# Tuning a minibinder against a DGQHR domain

The target is a DGQHR domain from Enterobacteriaceae.

Target sequence: MQLLAWNIGNGDVDCFVTVMNAKHLFNITEVSRAAENPTEGYQRLLSDKRAKSIAAYLDEGNIIPGAIILSTKEGCNLNYDSKNNSLDFEDLASKLFVIDGQHRLYGASKSEKDILLPVCIFSGLNLKQEVQYFLDINSNQSWRAKNITN

Starting binder: MTKEELIKILKEVLNDPEKGRKIVEQHPEAAKEFKEEVKKMSVSDFFFFVDNIDEISLPQLIGLVLFILKIQEQ

Predicted complex (target, then binder):
């Protein structure tokens, strides 16, 4: 898969800004297994109710602002050509996971419309950095528009 | 406990693991209860749980702290 994208990273960590179809993005993104299989001790499910509410909002022609923030899994190979602003995903196995916007992605994937989502993809983060970004994003609401999923 | 208070605690433990170890030591039964589940927990599971928790129990808090301690041992 080849996308137009811009690298807003800092030289140590890449962060690719792009736009993706929600159904496609949802299919290549790892969703929490606890959300899909309730046999784990933490009873965490993607809320179909929240997702349906988001889908209905989008079906009415509304826009949900705010990027879906993703990180690469180990073994994910992204190839970026800065000359052409081209981001290439090799063989779209589930190589991404969501740091922020999991319900927005799930809800947008359920919409009757073809929804395009703004996306930020971090590449090169370790687990501590991924958790740090997650916690920072969820603790600093003043730099983001309040979204309907939180 | 509010989600904001939870996130603050988790950030403190991420930046100072000794605080996390002290919390776990004060609650050995809860720590034992979640030991196996934390081993199976992915980072995606952690994010999903924190995002969707409205009310947190003490065992659940200890499980989240254990997860953060686990990723720092690597």
């Amino acid at each position: 898969m080849q996308l137009l994208a811009w690298n807003i990273g800092n030289g140590d960590v890449d962060c690719f800004v792009t736009v993706m179809n929600a159904k496609h993005l949802f299919n290549i993104t790892e969703v929490s297994r606890a959300a899909e299989n309730p046999t784990e001790g933490y009873q965490r499910l993607l809320s179909d109710k929240r997702a349906k509410s988001i889908a209905a909002y989008l079906d009415e022609g509304n826009i949900i602002p705010g990027a879906i923030i993703l990180s690469t899994k180990e073994g994910c190979n992204l190839n970026y050509d800065s000359k052409n602003n081209s981001l290439d995903f090799e063989d779209l196995a589930s190589k991404l996971f969501v740091i922020d916007g999991q319900h927005r992605l799930y809800g947008a994937s359920k919409s009757e419309k073809d929804i395009l989502l703004p996306v930020c993809i971090f590449s090169g983060l370790n687990l501590k950095q991924e958790v740090q970004y997650f916690l920072d994003i969820n603790s600093n609401q003043s730099w983001r528009a309040k979204n309907i999923t939180n | 406990m509010t989600k904001e208070e939870l996130i603050k605690i988790l950030k403190e433990v991420l930046n100072d693991p000794e605080k996390g170890r002290k919390i776990v030591e004060q609650h050995p039964e809860a720590a034992k209860e979640f030991k196996e589940e934390v081993k199976k927990m992915s980072v995606s599971d952690f994010f999903f749980f924190v995002d969707n928790i409205d009310e947190i129990s003490l065992p659940q808090l200890i499980g989240l702290v254990l997860f953060i301690l686990k990723i720092q041992e690597q």

All structures and outcomes here are computed predictions rather than measurements.

## Helix 4 and its neighbors

Problem: Is F48E/G63R/I71M predicted to bind worse than the starting design?

Solution: No, they're comparable. Binder position 48 trades packing on the target's Leu45 and Leu46 for hydrogen bonds and a salt bridge with Arg44. The binder's Arg63 pairs with target Glu40, while Met71 keeps its hydrophobic contacts. Polar gains may offset lost packing, and the starting design stays.

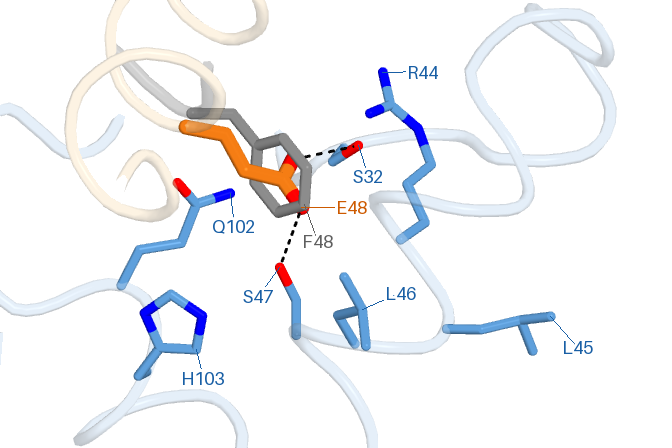
F48E near target Arg44, Leu45 and Leu46, with the old side chain gray, the new one orange and target residues blue. Here and below, any dashes link polar atoms that lie close in one sampled model; the text counts only contacts that most of the models share.

Problem: Would D45N/F48I be a stronger or a weaker candidate?

Solution: Neither; it is predicted to be equivalent. Binder position 45 loses its hydrogen bond to target Ser32, while the smaller, still hydrophobic Ile48 rests on target Leu46 and Gln102.

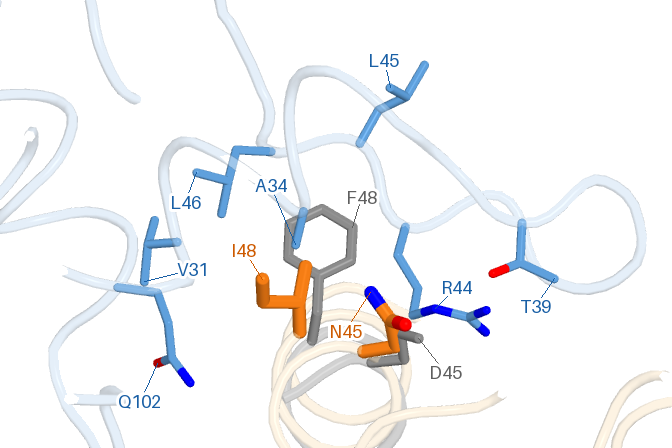
F48I and D45N near target Thr39, Leu46 and Gln102.

Problem: Does E37K/V43L/V50I make the binder stick better?

Solution: No, predicted binding stays roughly where it was. Binder position 37 lets go of target Gly41, and position 43 moves from target Phe97 and Leu127 to Glu130. The binder's Ile50, branched like valine, still covers target Phe134.

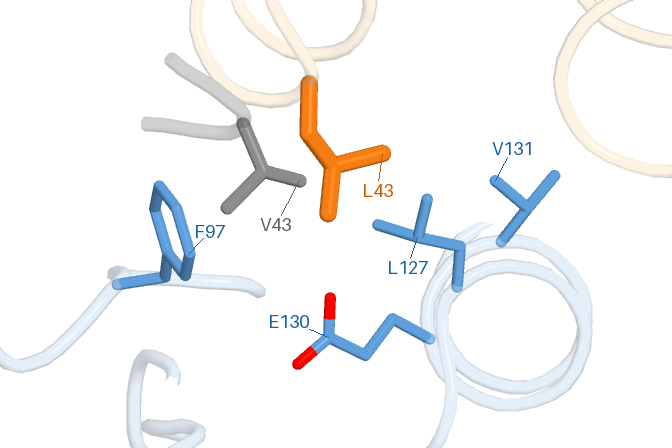
V43L near target Phe97, Leu127 and Glu130.

## Helix 1 and the helices around it

Problem: If we introduce K11P/L14A/V50P, should we expect improvement?

Solution: No, expect a steep decline, with no reliable binding pose. The substitutions remove the binder's Lys11 salt bridge to target Asp136 and shorten Leu14, which lay against target Val131. Prolines probably also disrupt both helices.

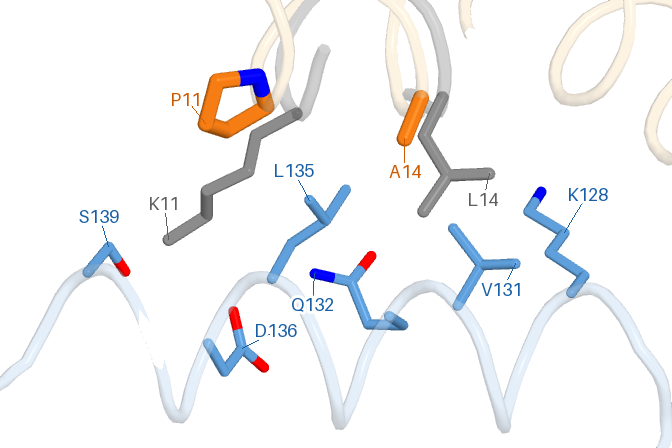
K11P and L14A laid onto the earlier design's pose, near target Val131, Leu135 and Asp136.

Problem: Is K11R/F34W/N52L predicted to bind worse than the best design so far?

Solution: No, they're comparable. The binder's Arg11, still long and positive, keeps the bonds to target Asp136 and Ser139. Position 34 loses target Tyr42, and position 52 swaps a hydrogen bond to target Arg50 for packing on Gln43.

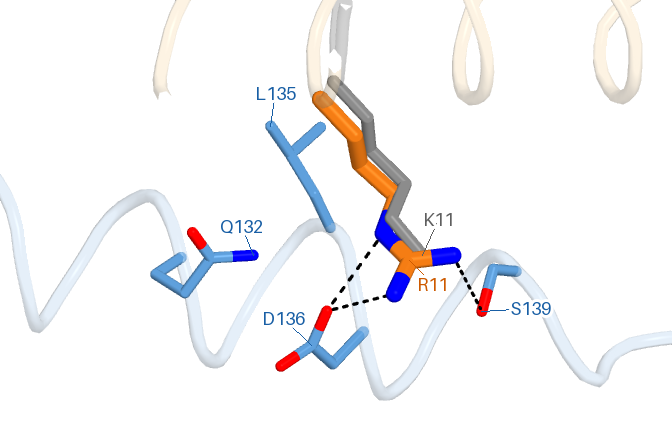
K11R near target Leu135, Asp136 and Ser139.

Problem: Would L10R/D45E/L64E be a stronger or a weaker candidate?

Solution: Far weaker, it seems: prediction finds no convincing pose. The binder's Leu10 sat on target Leu135, Asp45 bonded to target Ser32, and Leu64 only grazed target Tyr42. Replacing both leucines with charged residues may destabilize the binder's fold.

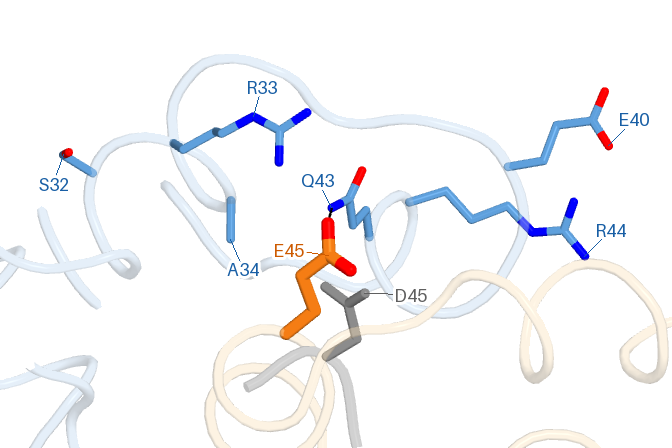
D45E near target Ser32, Arg33 and Arg44.

## Helix 4 and the target's Phe97 and Phe134

Problem: Does F48W/D51L/I71R make the binder stick better?

Solution: No, predicted binding gets worse. The binder's Trp48 and Leu51 reach target Gln102, but Arg71 gives up isoleucine's contact with target Val131, and hydrogen bonds to target Ser32 and Arg50 disappear. A charge may suit the hydrophobic patch beside Val131 poorly.

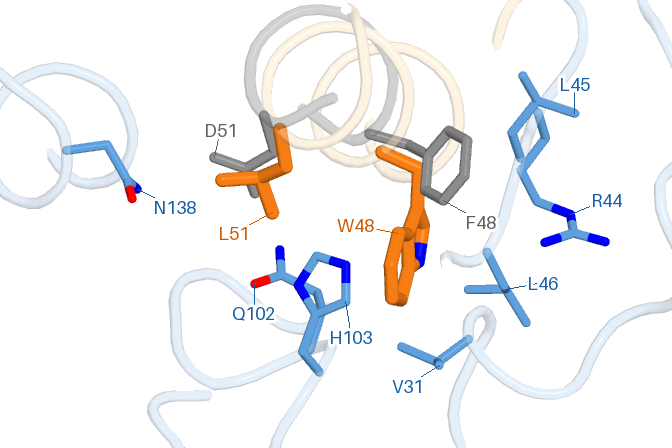
F48W and D51L near target Leu46, Gln102 and His103.

Problem: If we introduce S44Y/N52T, should we expect improvement?

Solution: No, expect no meaningful change. Where serine hardly made contact, the binder's Tyr44 lies against target Phe97 and bonds to the backbone of Glu30. Lost hydrogen bonds to target Arg50 and Ser32 may cancel that gain.

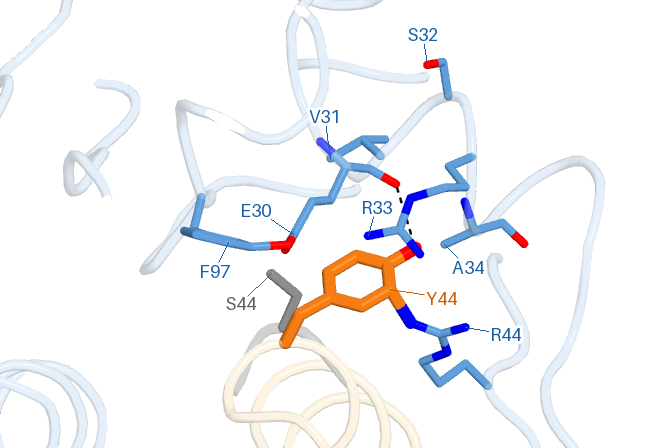
S44Y near target Glu30 and Phe97.

Problem: Is S42N/S44H predicted to bind worse than the best design so far?

Solution: No, they're comparable. The ring of the binder's His44 settles against target Glu30 and Phe97, but contacts with target Ser32 go. Binder position 42 contributes little before or after.

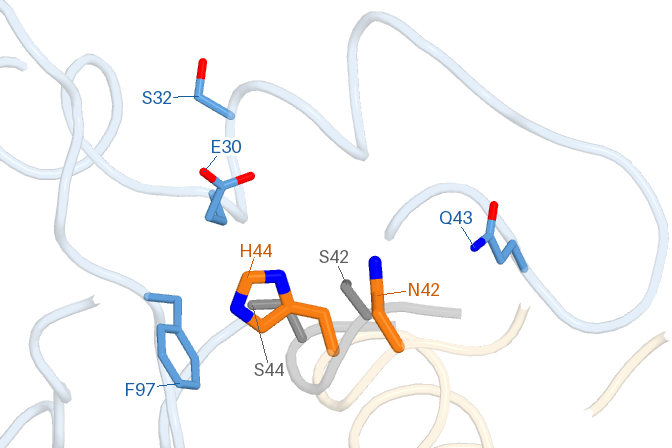
S44H and S42N near target Glu30, Ser32 and Phe97.

Problem: Would E37K/F47V be a stronger or a weaker candidate?

Solution: Stronger, the prediction says, and it becomes the best design so far. Binder position 37 again releases target Gly41. The binder's Phe47 spanned target Phe97, Ile99, Glu130, Val131 and Phe134, whereas Val47 touches only Phe134. The pose shifts, bringing binder Val43 onto target Val131, Ser44 onto Phe97 and Phe46 onto Leu135. A smaller side chain may let the helix seat better, though neither substitution is tested alone.

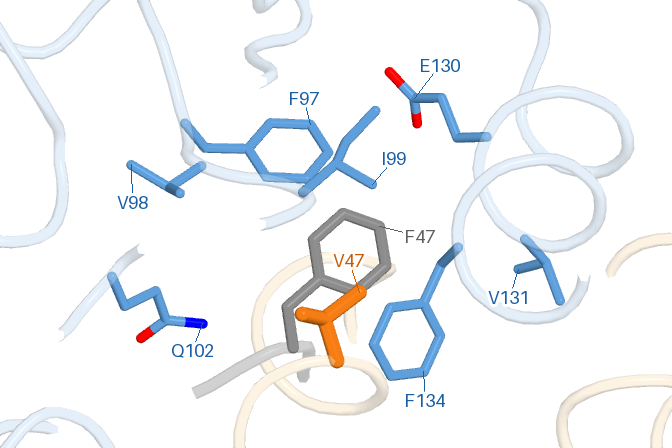
F47V near target Phe97, Ile99 and Phe134.

Problem: Does V43P/S44L make the E37K/F47V binder stick better?

Solution: No, predicted binding gets worse. Binder position 43 loses target Val131, and Leu44 keeps its packing but cannot make serine's hydrogen bonds to target Glu30 and Arg44. Proline may also alter the start of helix 4.

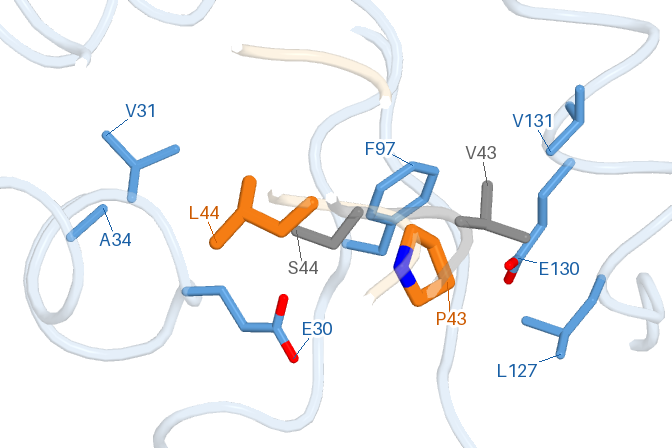
S44L and V43P near target Glu30, Phe97 and Val131.

Problem: If we introduce L10R/V47F/F48Y, should we expect improvement?

Solution: No, expect a large decline, without a trustworthy pose. The binder's Phe47 was tolerated earlier, and Tyr48 only adds a hydroxyl. Suspicion falls on Arg10, which again puts a charge where leucine met target Leu135.

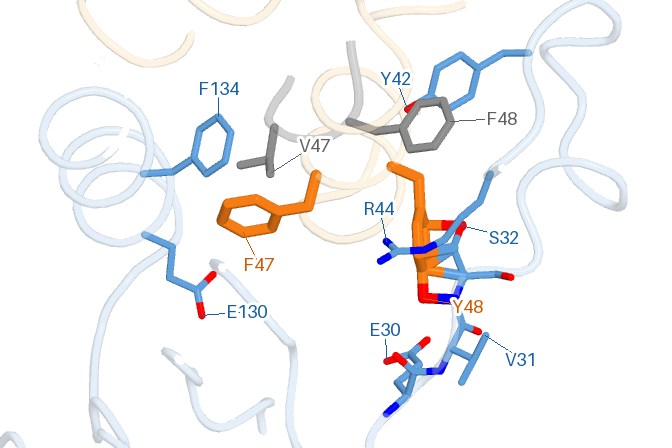
F48Y and V47F near target Tyr42, Arg44 and Phe134.

Problem: Is L10I/F46T/F67N predicted to bind worse than the best design so far?

Solution: Yes, far worse, and no dependable pose emerges. The binder's Phe46 covered target Val131, Phe134 and Leu135, probably too much surface for threonine. Reshaping Leu10 and making Phe67 polar, though it only brushed target Val131, may also disturb the binder's core.

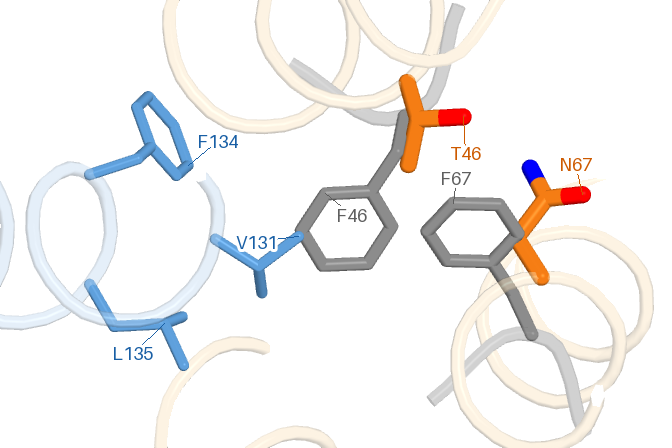
F46T and F67N near target Val131, Phe134 and Leu135.

Problem: Would D45Y/V47W/D51I be a stronger or a weaker candidate?

Solution: Much weaker in the prediction, despite new contacts. The binder's Tyr45 reaches target Tyr42, Trp47 extends to target Ile99 and Gln102, and Ile51 meets target Phe134. However, the pose shifts and binder Val43 leaves target Phe97. The added bulk may unseat the helix, but contacts alone don't explain so large a drop.

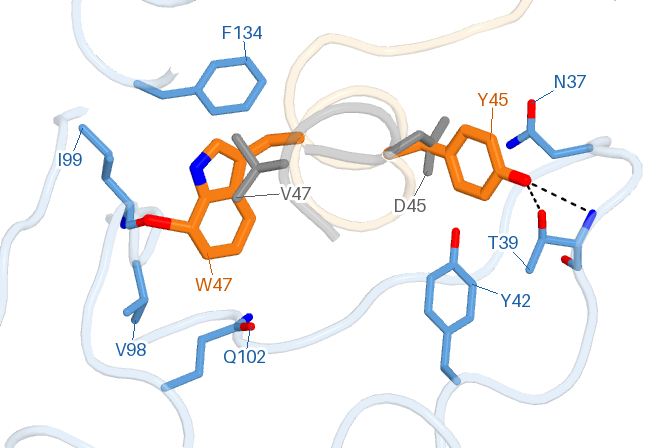
V47W and D45Y near target Tyr42, Ile99 and Phe134.

## The target's Tyr42 loop and Leu135 helix

Problem: Does N15H/F48I make the binder stick better?

Solution: No, predicted binding stays roughly where it was. Binder position 15 had little contact to lose. As the pose shifts, position 48 leaves target Gln43, Arg44 and Leu45 for Ala34, again suggesting that it needs no aromatic ring.

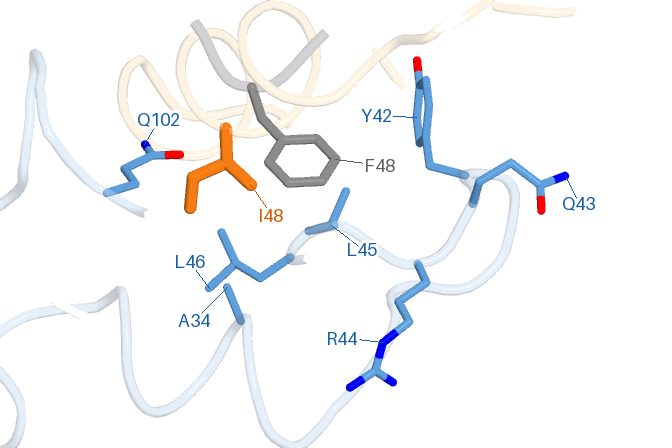
F48I near target Ala34, Arg44 and Leu45.

Problem: If we introduce K3N/V50A, should we expect improvement?

Solution: No, expect a sharp decline, with no credible pose. The binder's Lys3 had no lasting target contact, whereas Val50 rested on target Phe134. Alanine may be too small there, though an effect of Asn3 cannot be excluded.

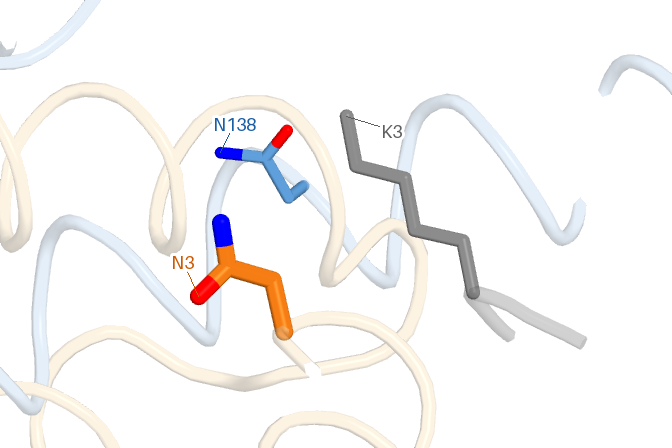
K3N laid onto the earlier design's pose, near target Asn138.

Problem: Is K11R/D51S/I53N predicted to bind worse than the best design so far?

Solution: No, it's better, and all three substitutions carry forward. The binder's Arg11 keeps lysine's bonds and adds packing on target Ser139, while Ser51 and Asn53 only skim the target. The pose shifts so that binder Phe34 and Met41 meet target Tyr42, and Lys37 meets target Glu40. This closer fit to the loop may explain the gain, but no single substitution can be credited.

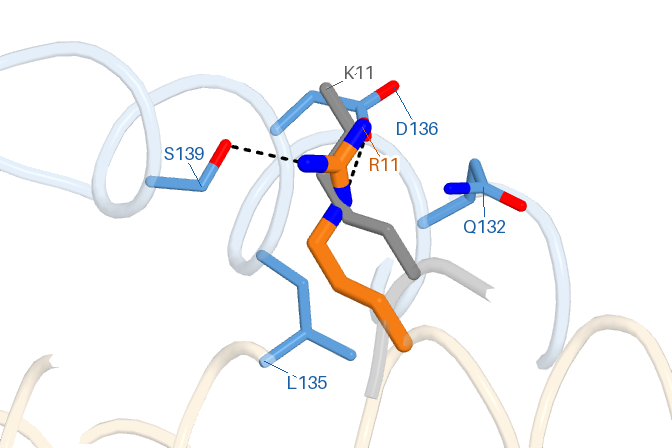
K11R near target Gln132, Asp136 and Ser139.

Problem: Would F46Y/F49M be a stronger or a weaker candidate?

Solution: Far weaker, according to the prediction. The binder's Met49 keeps phenylalanine's contact with target Tyr42, but position 46 loses target Leu135, and helix 1 loses packing on target Val131 and Ser139. Tyrosine's hydroxyl may fit poorly among these hydrophobic side chains.

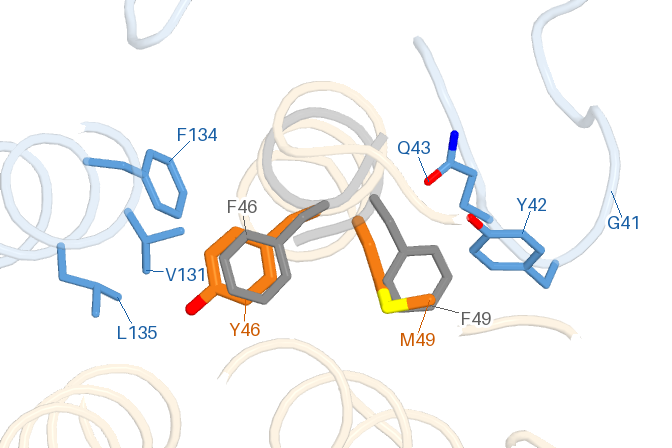
F46Y and F49M near target Tyr42, Phe134 and Leu135.

## What this target wants

The best design overall carries K11R/E37K/F47V/D51S/I53N. It has a confidently modelled interface and is predicted to bind far better than the starting design.

Final binder: MTKEELIKILREVLNDPEKGRKIVEQHPEAAKEFKEKVKKMSVSDFVFFVSNNDEISLPQLIGLVLFILKIQEQ

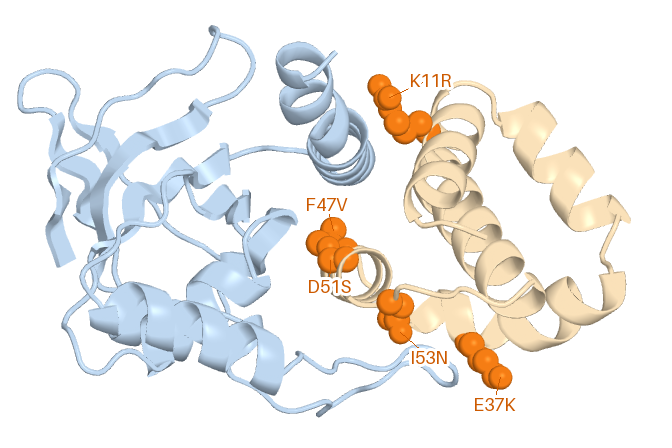
The final complex, with the target pale blue, the binder pale orange and side chains that differ from the start as orange spheres.

The predictions favor hydrophobic cover for the target's Leu127, Val131, Phe134 and Leu135, supplied by binder Ile7, Leu10, Leu14, Val43, Phe46, Val50 and Ile71. They favor a compact valine at binder position 47, a long positive residue at 11 for target Asp136, and a hydrogen-bonding side chain at 44 for target Glu30. Binder Phe34, Met41, Phe49, Gln60 and Leu64 gather around target Tyr42, while position 48 accepts varied chemistry.

Since substitutions always come in groups, the warnings are inferences. The predictions argue against helical prolines, arginine at binder positions 10 or 71, polar groups at 46, shrinking Val50, and adding bulk to helix 4 merely to gain contacts.